Student: The target is a phasin protein, and its partner is a 94-residue minibinder.

Target sequence: MNDKEMLYYHTKQTQLNEWKAGMTQIRTQALAARVHLQVALIKHVKLLEVQLEEGKTCLTQLMNTTGSGFESAKKTFEVAWESIIKSLEDTTAKFKAIV

Starting binder sequence: QFDPEFDAELERLMAPLSPESKRTVRLAYSIFPGMAALIRQEIAAGARDEEEPLTPEEVAEDQALARRFVRNSQRQLRQIVERLRANDRAVARL

Predicted starting complex, target first:
């Protein structure tokens, strides 16, 4: 893996780590809520956490690519990654929507 | 949205970040204050519940939680920006 490929991977790993750390903080604060509020908040936290785990799996598959060129594996990764980011963006847009 | 002073501060802090780091902050920005908005929506729904509305004390307790979420979210966003700025600098040295 050359320097550019390592830079790309490191950048994606850093992004994922920041989102996961933020989600852990939100979960901790949600668990401190009264029961009715906690139930509503944890439902949304779990959905976001599932999406972040999909991102971790996707990134791990990129790192473990063997026998194929990095550019081909990167293209497959980018399709999956953008789908996950889109899902996160769509989920958070629902938080902002006023019922 | 947070208040205008925090939004202006965040935009200033984000300015030197790489495009990828800016995207990371923007997603976190939508997640963290979005949870505060959800809390406020749930409080309002509970206060209007026809069968068992929240008491004034319960509303106050939940509103205090909402304020803590906002303060904690703002602190966390500043920390995320600082860590991403440090990461951008380390990456640039490669």
């Amino acid at each position: 893996m050359n320097d550019k490929e390592m830079l790309y991977y490191h950048t994606k790993q850093t992004q994922l780590n920041e989102w996961k750390a933020g989600m852990t903080q939100i979960r901790t604060q949600a668990l401190a809520a009264r029961v009715h509020l906690q139930v509503a908040l944890i439902k949304h936290v779990k959905l976001l956490e599932v999406q972040l785990e999909e991102g971790k799996t996707c990134l791990t598959q990129l790192m473990n690519t063997t026998g194929s060129g990095f550019e081909s594996a990167k293209k497959t990764f980018e399709v999956a990654w953008e789908s996950i980011i889109k899902s996160l963006e769509d989920t958070t847009a629902k938080f902002k929507a006023i019922v | 949205q947070f208040d205008p002073e925090f939004d202006a501060e965040l935009e200033r802090l984000m300015a030197p970040l790489s495009p990828e780091s800016k995207r990371t902050v923007r997603l976190a920005y939508s997640i963290f204050p979005g949870m505060a908005a959800l809390i406020r929506q749930e409080i309002a729904a509970g206060a209007r519940d026809e069968e068992e509305p929240l008491t004034p004390e319960e509303v106050a307790e939940d509103q205090a939680l909402a304020r803590r979420f906002v303060r904690n979210s703002q602190r966390q966003l500043r920390q995320i920006v600082e860590r991403l700025r440090a990461n951008d600098r380390a990456v640039a040295r490669l």

Where do they meet?

Tutor: The binder's second and third helices lie against a mostly helical site that includes a short target loop carrying Ala33 and Arg34. All structures and binding effects here are computed estimates, with no experimental test behind them. Each variant is compared with the template, the best design so far.

Student: Gain, loss or no change from Asp62→Val in the binder?

Tutor: A large predicted loss. Asp62, in helix 3, forms a salt bridge with target Arg34 and rests against target Leu37. Valine cannot pair with arginine, which may be why the variant has no reliable modelled placement on the target.

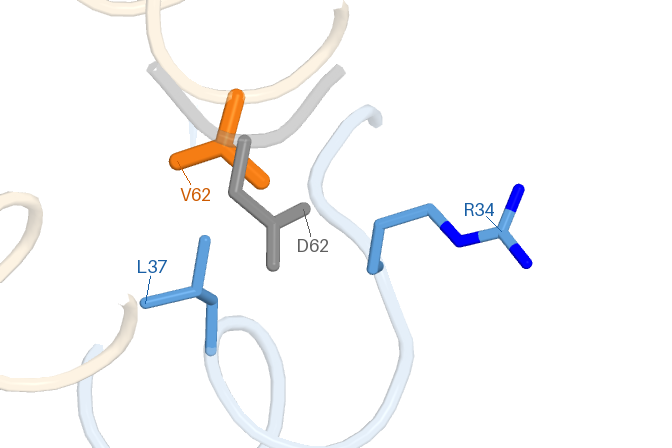
Asp62→Val beside target Arg34 and Leu37, with the old side chain gray, the new one orange and target residues blue. Throughout, dashed lines are the polar contacts of just the one model drawn; the text counts only contacts that most of the models share.

Student: Is Leu38→Ser favourable or unfavourable for binding?

Tutor: Neither; it is predicted to be neutral. Leu38, in helix 2, lies against target Leu41 and His44, whereas serine hydrogen-bonds to that histidine. The polar contact may offset the lost packing. The template keeps leucine.

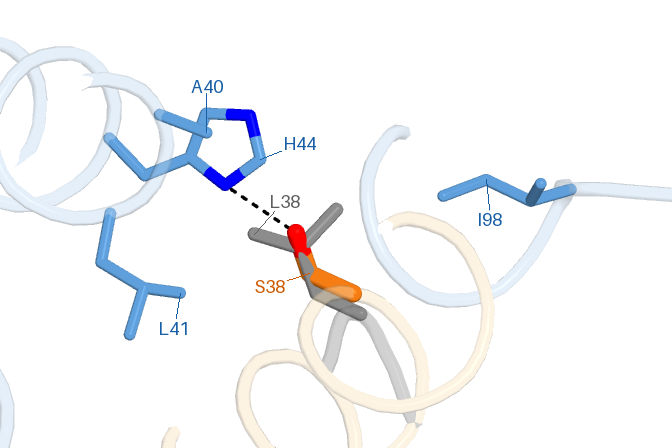
Leu38→Ser with target Ala40, Leu41, His44 and Ile98.

Student: Is binding worse or better with Glu61→Tyr/Phe69→Asn/Asn72→Ser?

Tutor: Far worse, by prediction. In helix 3, Tyr61 loses the glutamate's contact with target Arg34, and Asn69 keeps target Gln29 but gives up Ile26, which the phenylalanine covered. Position 72 only grazes the target either way. The binder shifts, and no single replacement can be blamed.

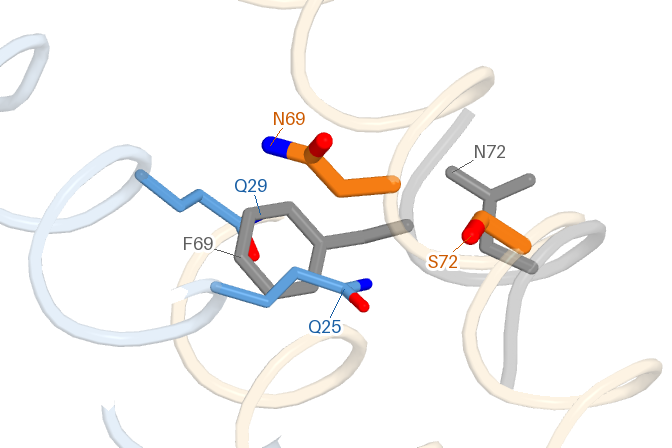
Phe69→Asn/Asn72→Ser near target Gln25 and Gln29, with the old binder overlaid on the new pose.

Student: Does Gln76→Ser bring a gain, a loss or no change?

Tutor: Essentially no predicted change. Gln76 in helix 3 leans on target Gln25, which the shorter serine hardly reaches, so that contact appears dispensable. The template stays as it is.

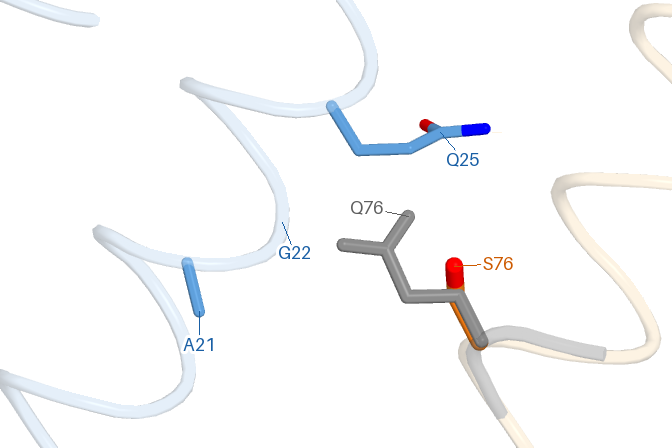
Gln76→Ser with target Ala21, Gly22 and Gln25.

Student: Would you call Ser21→Asp/Gln41→Phe/Glu61→Arg favourable or unfavourable?

Tutor: Strongly unfavourable in the prediction, which yields no dependable binding arrangement. In the template, Ser21 has no stable target contact, Gln41 skims the target's C-terminal end, and Glu61 touches target Arg34. Repulsion between arginines is plausible, but these three replacements cannot be separated here.

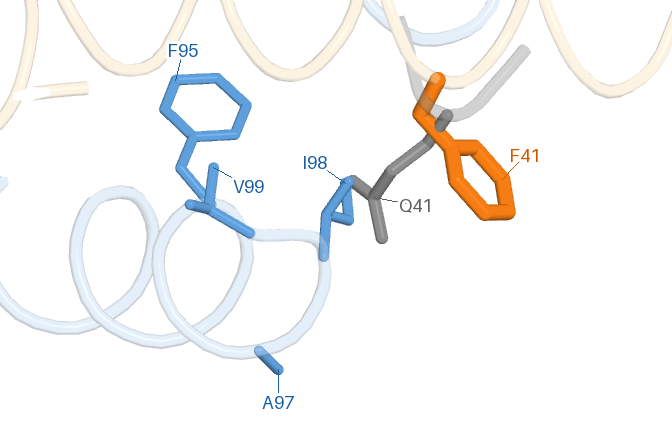
Gln41→Phe with target Phe95, Ala97, Ile98 and Val99.

Student: Does Ile80→Arg make binding worse or better?

Tutor: Worse, as modelled. Ile80 in helix 3 sits against target Glu18. Arginine keeps that contact and adds a salt bridge and a hydrogen bond to the glutamate's backbone. However, helix 2 loses hydrogen bonds to target Gln15 and Trp19, along with packing against Thr92, which may outweigh the local gains.

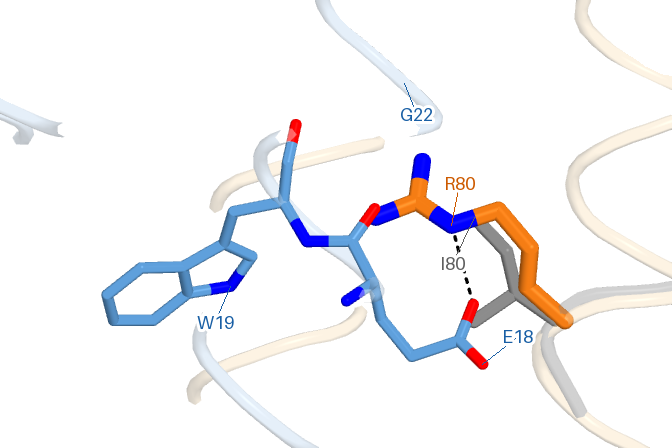
Ile80→Arg with target Glu18, Trp19 and Gly22.

Student: Gain, loss or no change from Glu61→Arg alone?

Tutor: A predicted loss. Where glutamate lay against target Arg34, two positive charges now sit close together and probably repel. The loss is smaller than when Ser21→Asp/Gln41→Phe accompanied it, suggesting that one or both of those added harm.

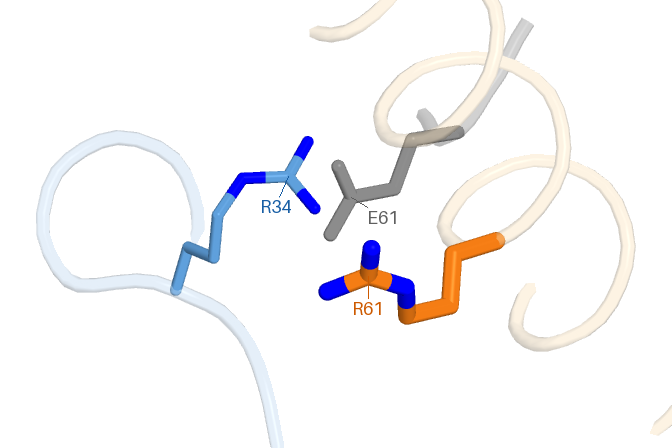
Glu61→Arg beside target Arg34.

Student: Is Gly34→Ile favourable or unfavourable?

Tutor: Favourable, by prediction, and this variant becomes the template. The binder's Gly34, in helix 2, scarcely meets target Phe95. Isoleucine reaches target Thr92, Phe95 and Lys96, while binder Ala37 and Leu38 pick up target Val99. The added nonpolar packing seems to outweigh hydrogen bonds lost by binder Thr24.

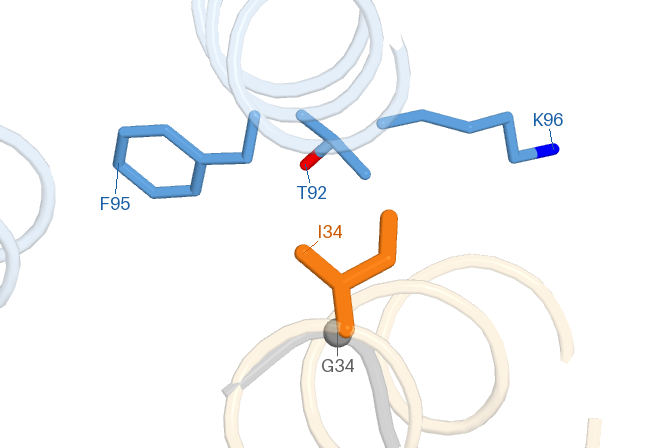
Gly34→Ile with target Thr92, Phe95 and Lys96.

Student: Is binding worse or better with Asp62→Trp?

Tutor: It is expected to be worse. In this template, Asp62 pairs with target Arg34 and hydrogen-bonds to His36. Tryptophan lies against target His36 and Leu37 but makes neither polar interaction. Bulk seems a poor substitute, even though binder Glu61 now forms a salt bridge to that arginine.

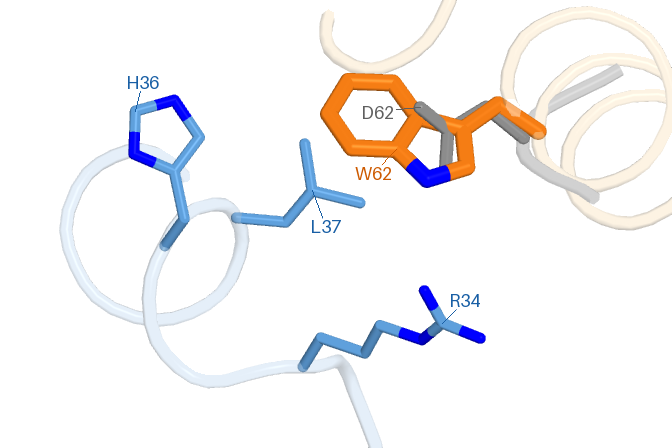
Asp62→Trp near target Arg34, His36 and Leu37, with the old binder overlaid on the new pose.

Student: Is Arg23→Gly/Arg83→Phe/Leu84→Tyr a gain, a loss or no change?

Tutor: A large computed loss. Glycine removes Arg23's salt bridges to target Glu82 and Glu89. Phe83 trades a salt bridge with target Glu18 for contact with Thr14, and Tyr84 settles against target Gln15, which leucine only brushed. Losing charge pairs on both binder helices is a likely cause, though none is isolated.

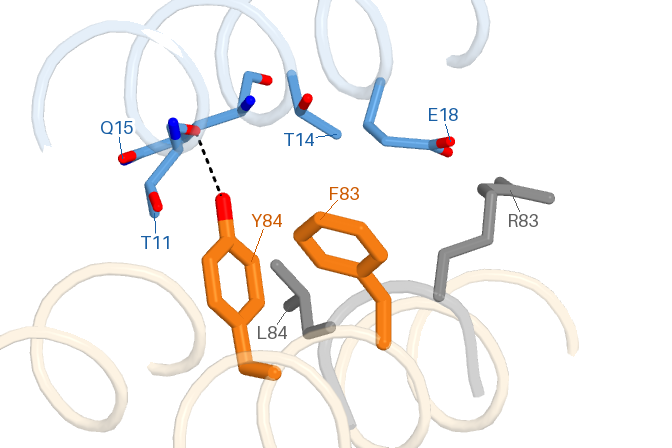
Arg83→Phe/Leu84→Tyr with target Thr11, Thr14, Gln15 and Glu18.

Student: Favourable or unfavourable for Ala37→Met/Gln41→Tyr/Ile80→Tyr?

Tutor: Unfavourable, as predicted for the set. Met37 keeps alanine's contact with target Val99, Tyr41 presses on the previously grazed target Ile98, and Tyr80 reaches target Trp19 as well as Glu18. Elsewhere, binder Asp62 loses its hydrogen bond to target His36. The contacts do not clearly explain the decline.

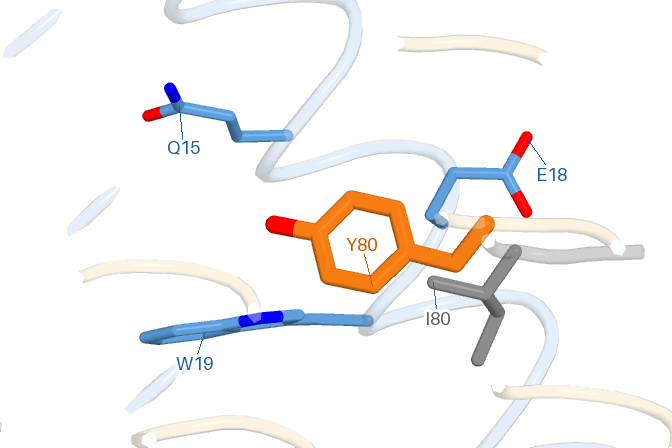
Ile80→Tyr with target Gln15, Glu18 and Trp19.

Student: Is binding worse or better with Met35→Phe?

Tutor: Better in the prediction. Met35, in helix 2, touches target Ile26 and Leu41. Phenylalanine spreads across target Met23, Ile26, His44, Val45 and Leu48, so its broad ring probably fills this largely hydrophobic patch more fully. The template now carries Phe35 alongside Ile34.

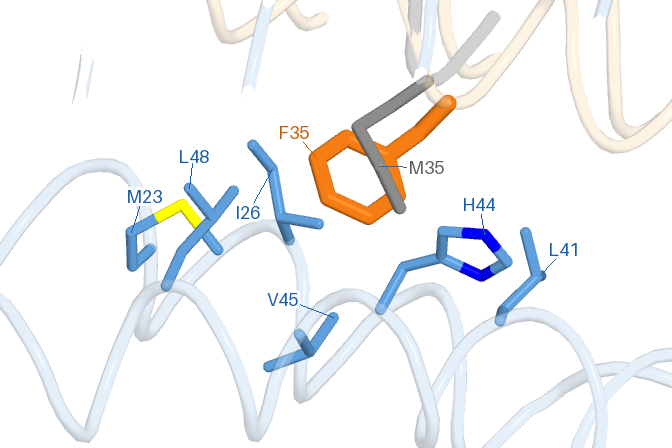
Met35→Phe with target Met23, Ile26, Leu41, His44, Val45 and Leu48.

Student: Gain, loss or no change from Glu42→Trp/Glu58→Leu/Asp62→Thr?

Tutor: A large predicted loss, with no trustworthy model of the complex. In the template, Glu42 rests on target Leu37 and Ala40, while Glu58 and Asp62 both form salt bridges to target Arg34. Removing both partners of that arginine probably hurts, though the bulky tryptophan could contribute.

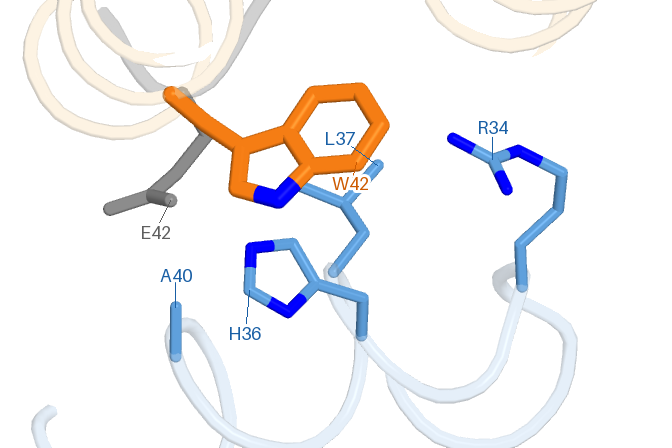
Glu42→Trp near target Arg34, His36, Leu37 and Ala40, with the variant overlaid on the earlier pose.

Student: Is Phe35→Leu/Gln76→Ala/Arg83→Thr favourable or unfavourable?

Tutor: Strongly unfavourable, as computed. Leu35 touches target Ile26, Leu41 and Val45 but misses Met23, His44 and Leu48. Ala76 loses a hydrogen bond to the backbone of target Gly22, and Thr83 touches target Glu18 without a salt bridge. Since shortening position 76 was tolerated on an earlier template, the other replacements are likelier causes.

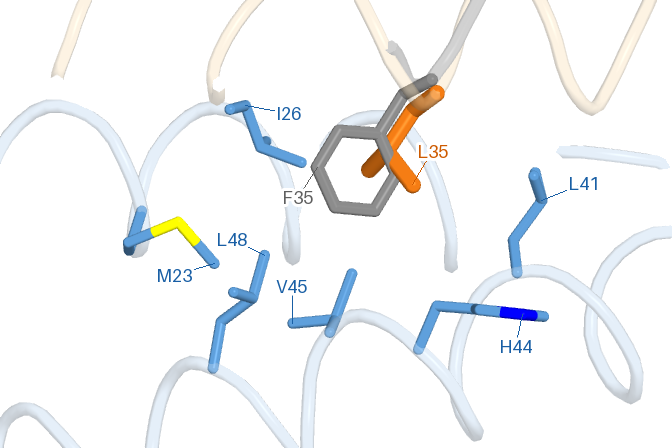
Phe35→Leu with target Met23, Ile26, Leu41, His44, Val45 and Leu48.

Student: Does Gly46→Glu leave binding worse or better?

Tutor: Worse, by prediction. Gly46 in helix 2 has no lasting target contact, while glutamate gains a salt bridge to target Arg34 and a hydrogen bond to His36. Far away, however, binder Glu20 and Thr24 lose contacts with the target's N-terminal helix. Gaining at one end may come at the other's expense.

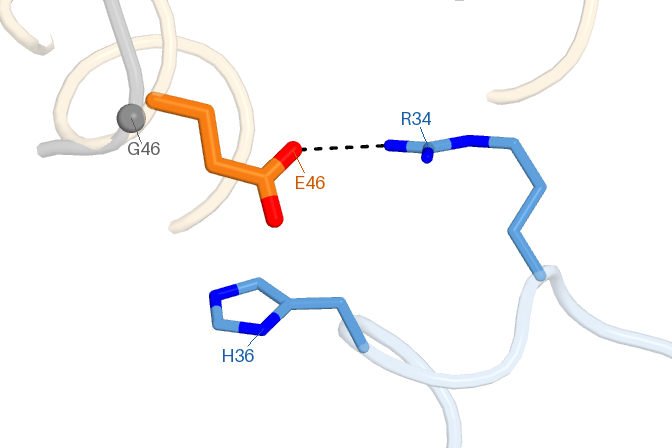
Gly46→Glu with target Arg34 and His36.

Student: Does Glu42→Asn/Asp62→Glu/Arg68→Glu give a gain, a loss or no change?

Tutor: A large modelled loss, and the binder shifts. Asn42 gives up target Leu37 and Ala40, and position 68 loses its faint touch on target Gln29. Glu62 keeps aspartate's charge yet holds neither target Arg34 nor Leu37. Side-chain length may matter there, but the accompanying replacements leave that uncertain.

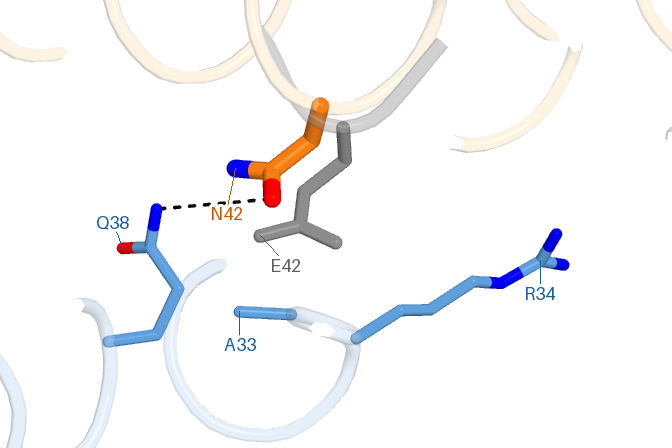
Glu42→Asn near target Ala33, Arg34 and Gln38, with the old binder overlaid on the new pose.

Student: Is Ile34→Gly/Gly46→Glu/Leu65→Phe favourable or unfavourable?

Tutor: Favourable in the prediction, so all three enter the template. Gly34 surrenders most of isoleucine's packing, and Glu46 now rests against target His36. In helix 3, Leu65 touched only target Ala33, whereas phenylalanine also reaches Gln29, Ala32, Leu37 and Leu41. That wider nonpolar contact is a plausible explanation, given that Ile34 helped and Glu46 hurt individually, but no variant isolates Phe65.

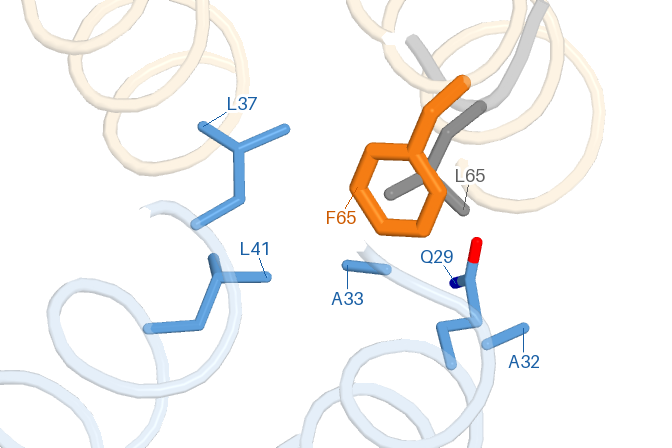
Leu65→Phe with target Gln29, Ala32, Ala33, Leu37 and Leu41.

Student: Is binding worse or better with Ile80→Gln?

Tutor: Far worse, as modelled. Glutamine still touches target Glu18, but the binder shifts, and its Glu20 and Thr24 lose hydrogen bonds to target Gln15. Together with the arginine and tyrosine variants, this suggests that compact, nonpolar isoleucine helps seat the binder, although its own target contact does not show how.

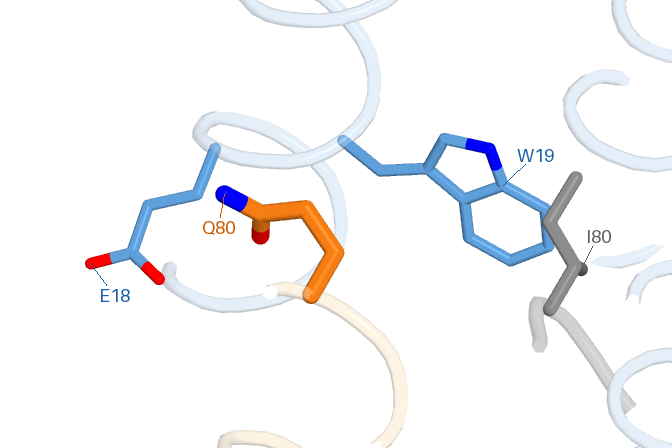
Ile80→Gln near target Glu18 and Trp19, with the old binder overlaid on the new pose.

Student: Which design comes out best overall?

Tutor: The one carrying Met35→Phe/Gly46→Glu/Leu65→Phe, with position 34 back at its original glycine. It is predicted to bind far better than the start, and its modelled interface is confident.

Final binder sequence: QFDPEFDAELERLMAPLSPESKRTVRLAYSIFPGFAALIRQEIAAEARDEEEPLTPEEVAEDQAFARRFVRNSQRQLRQIVERLRANDRAVARL

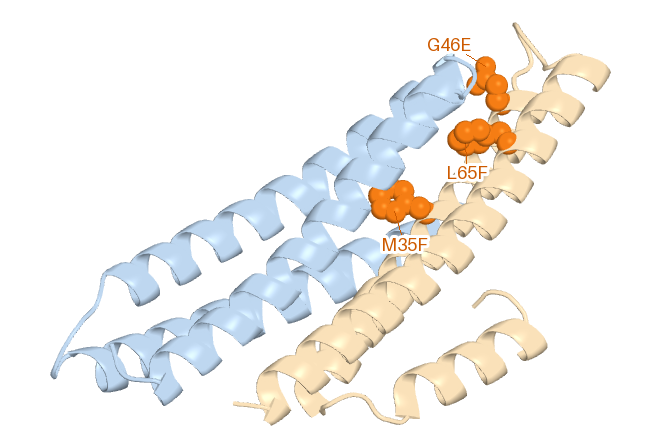
The final complex, with the target pale blue, the binder pale orange and side chains that differ from the start as orange spheres.

Student: What does this target want from a binder?

Tutor: The predictions favour a hydrophobic centre flanked by charge pairs. In the centre, they favour an aromatic ring at binder position 35, against target Ile26, Val45 and Leu48, and probably another at 65, near target Ala33 and Leu37. Binder Phe32, Ile39 and Phe69 pack alongside. Isoleucine at 34 can help, but the best design does without it.

On one flank, they favour acidic binder residues at 58, 61 and 62 around target Arg34, with the clearest evidence for Asp62. On the other, they favour keeping binder Ile80 and, less certainly, Arg23 and Arg83 opposite target Glu82 and Glu18. Binder positions 38 and 76 tolerate serine.

They disfavour a positive charge at binder position 61, hydrophobic replacements at 62 and long polar side chains at 80. Even a new salt bridge can accompany weaker predicted binding when contacts elsewhere, such as those with target Gln15, are lost.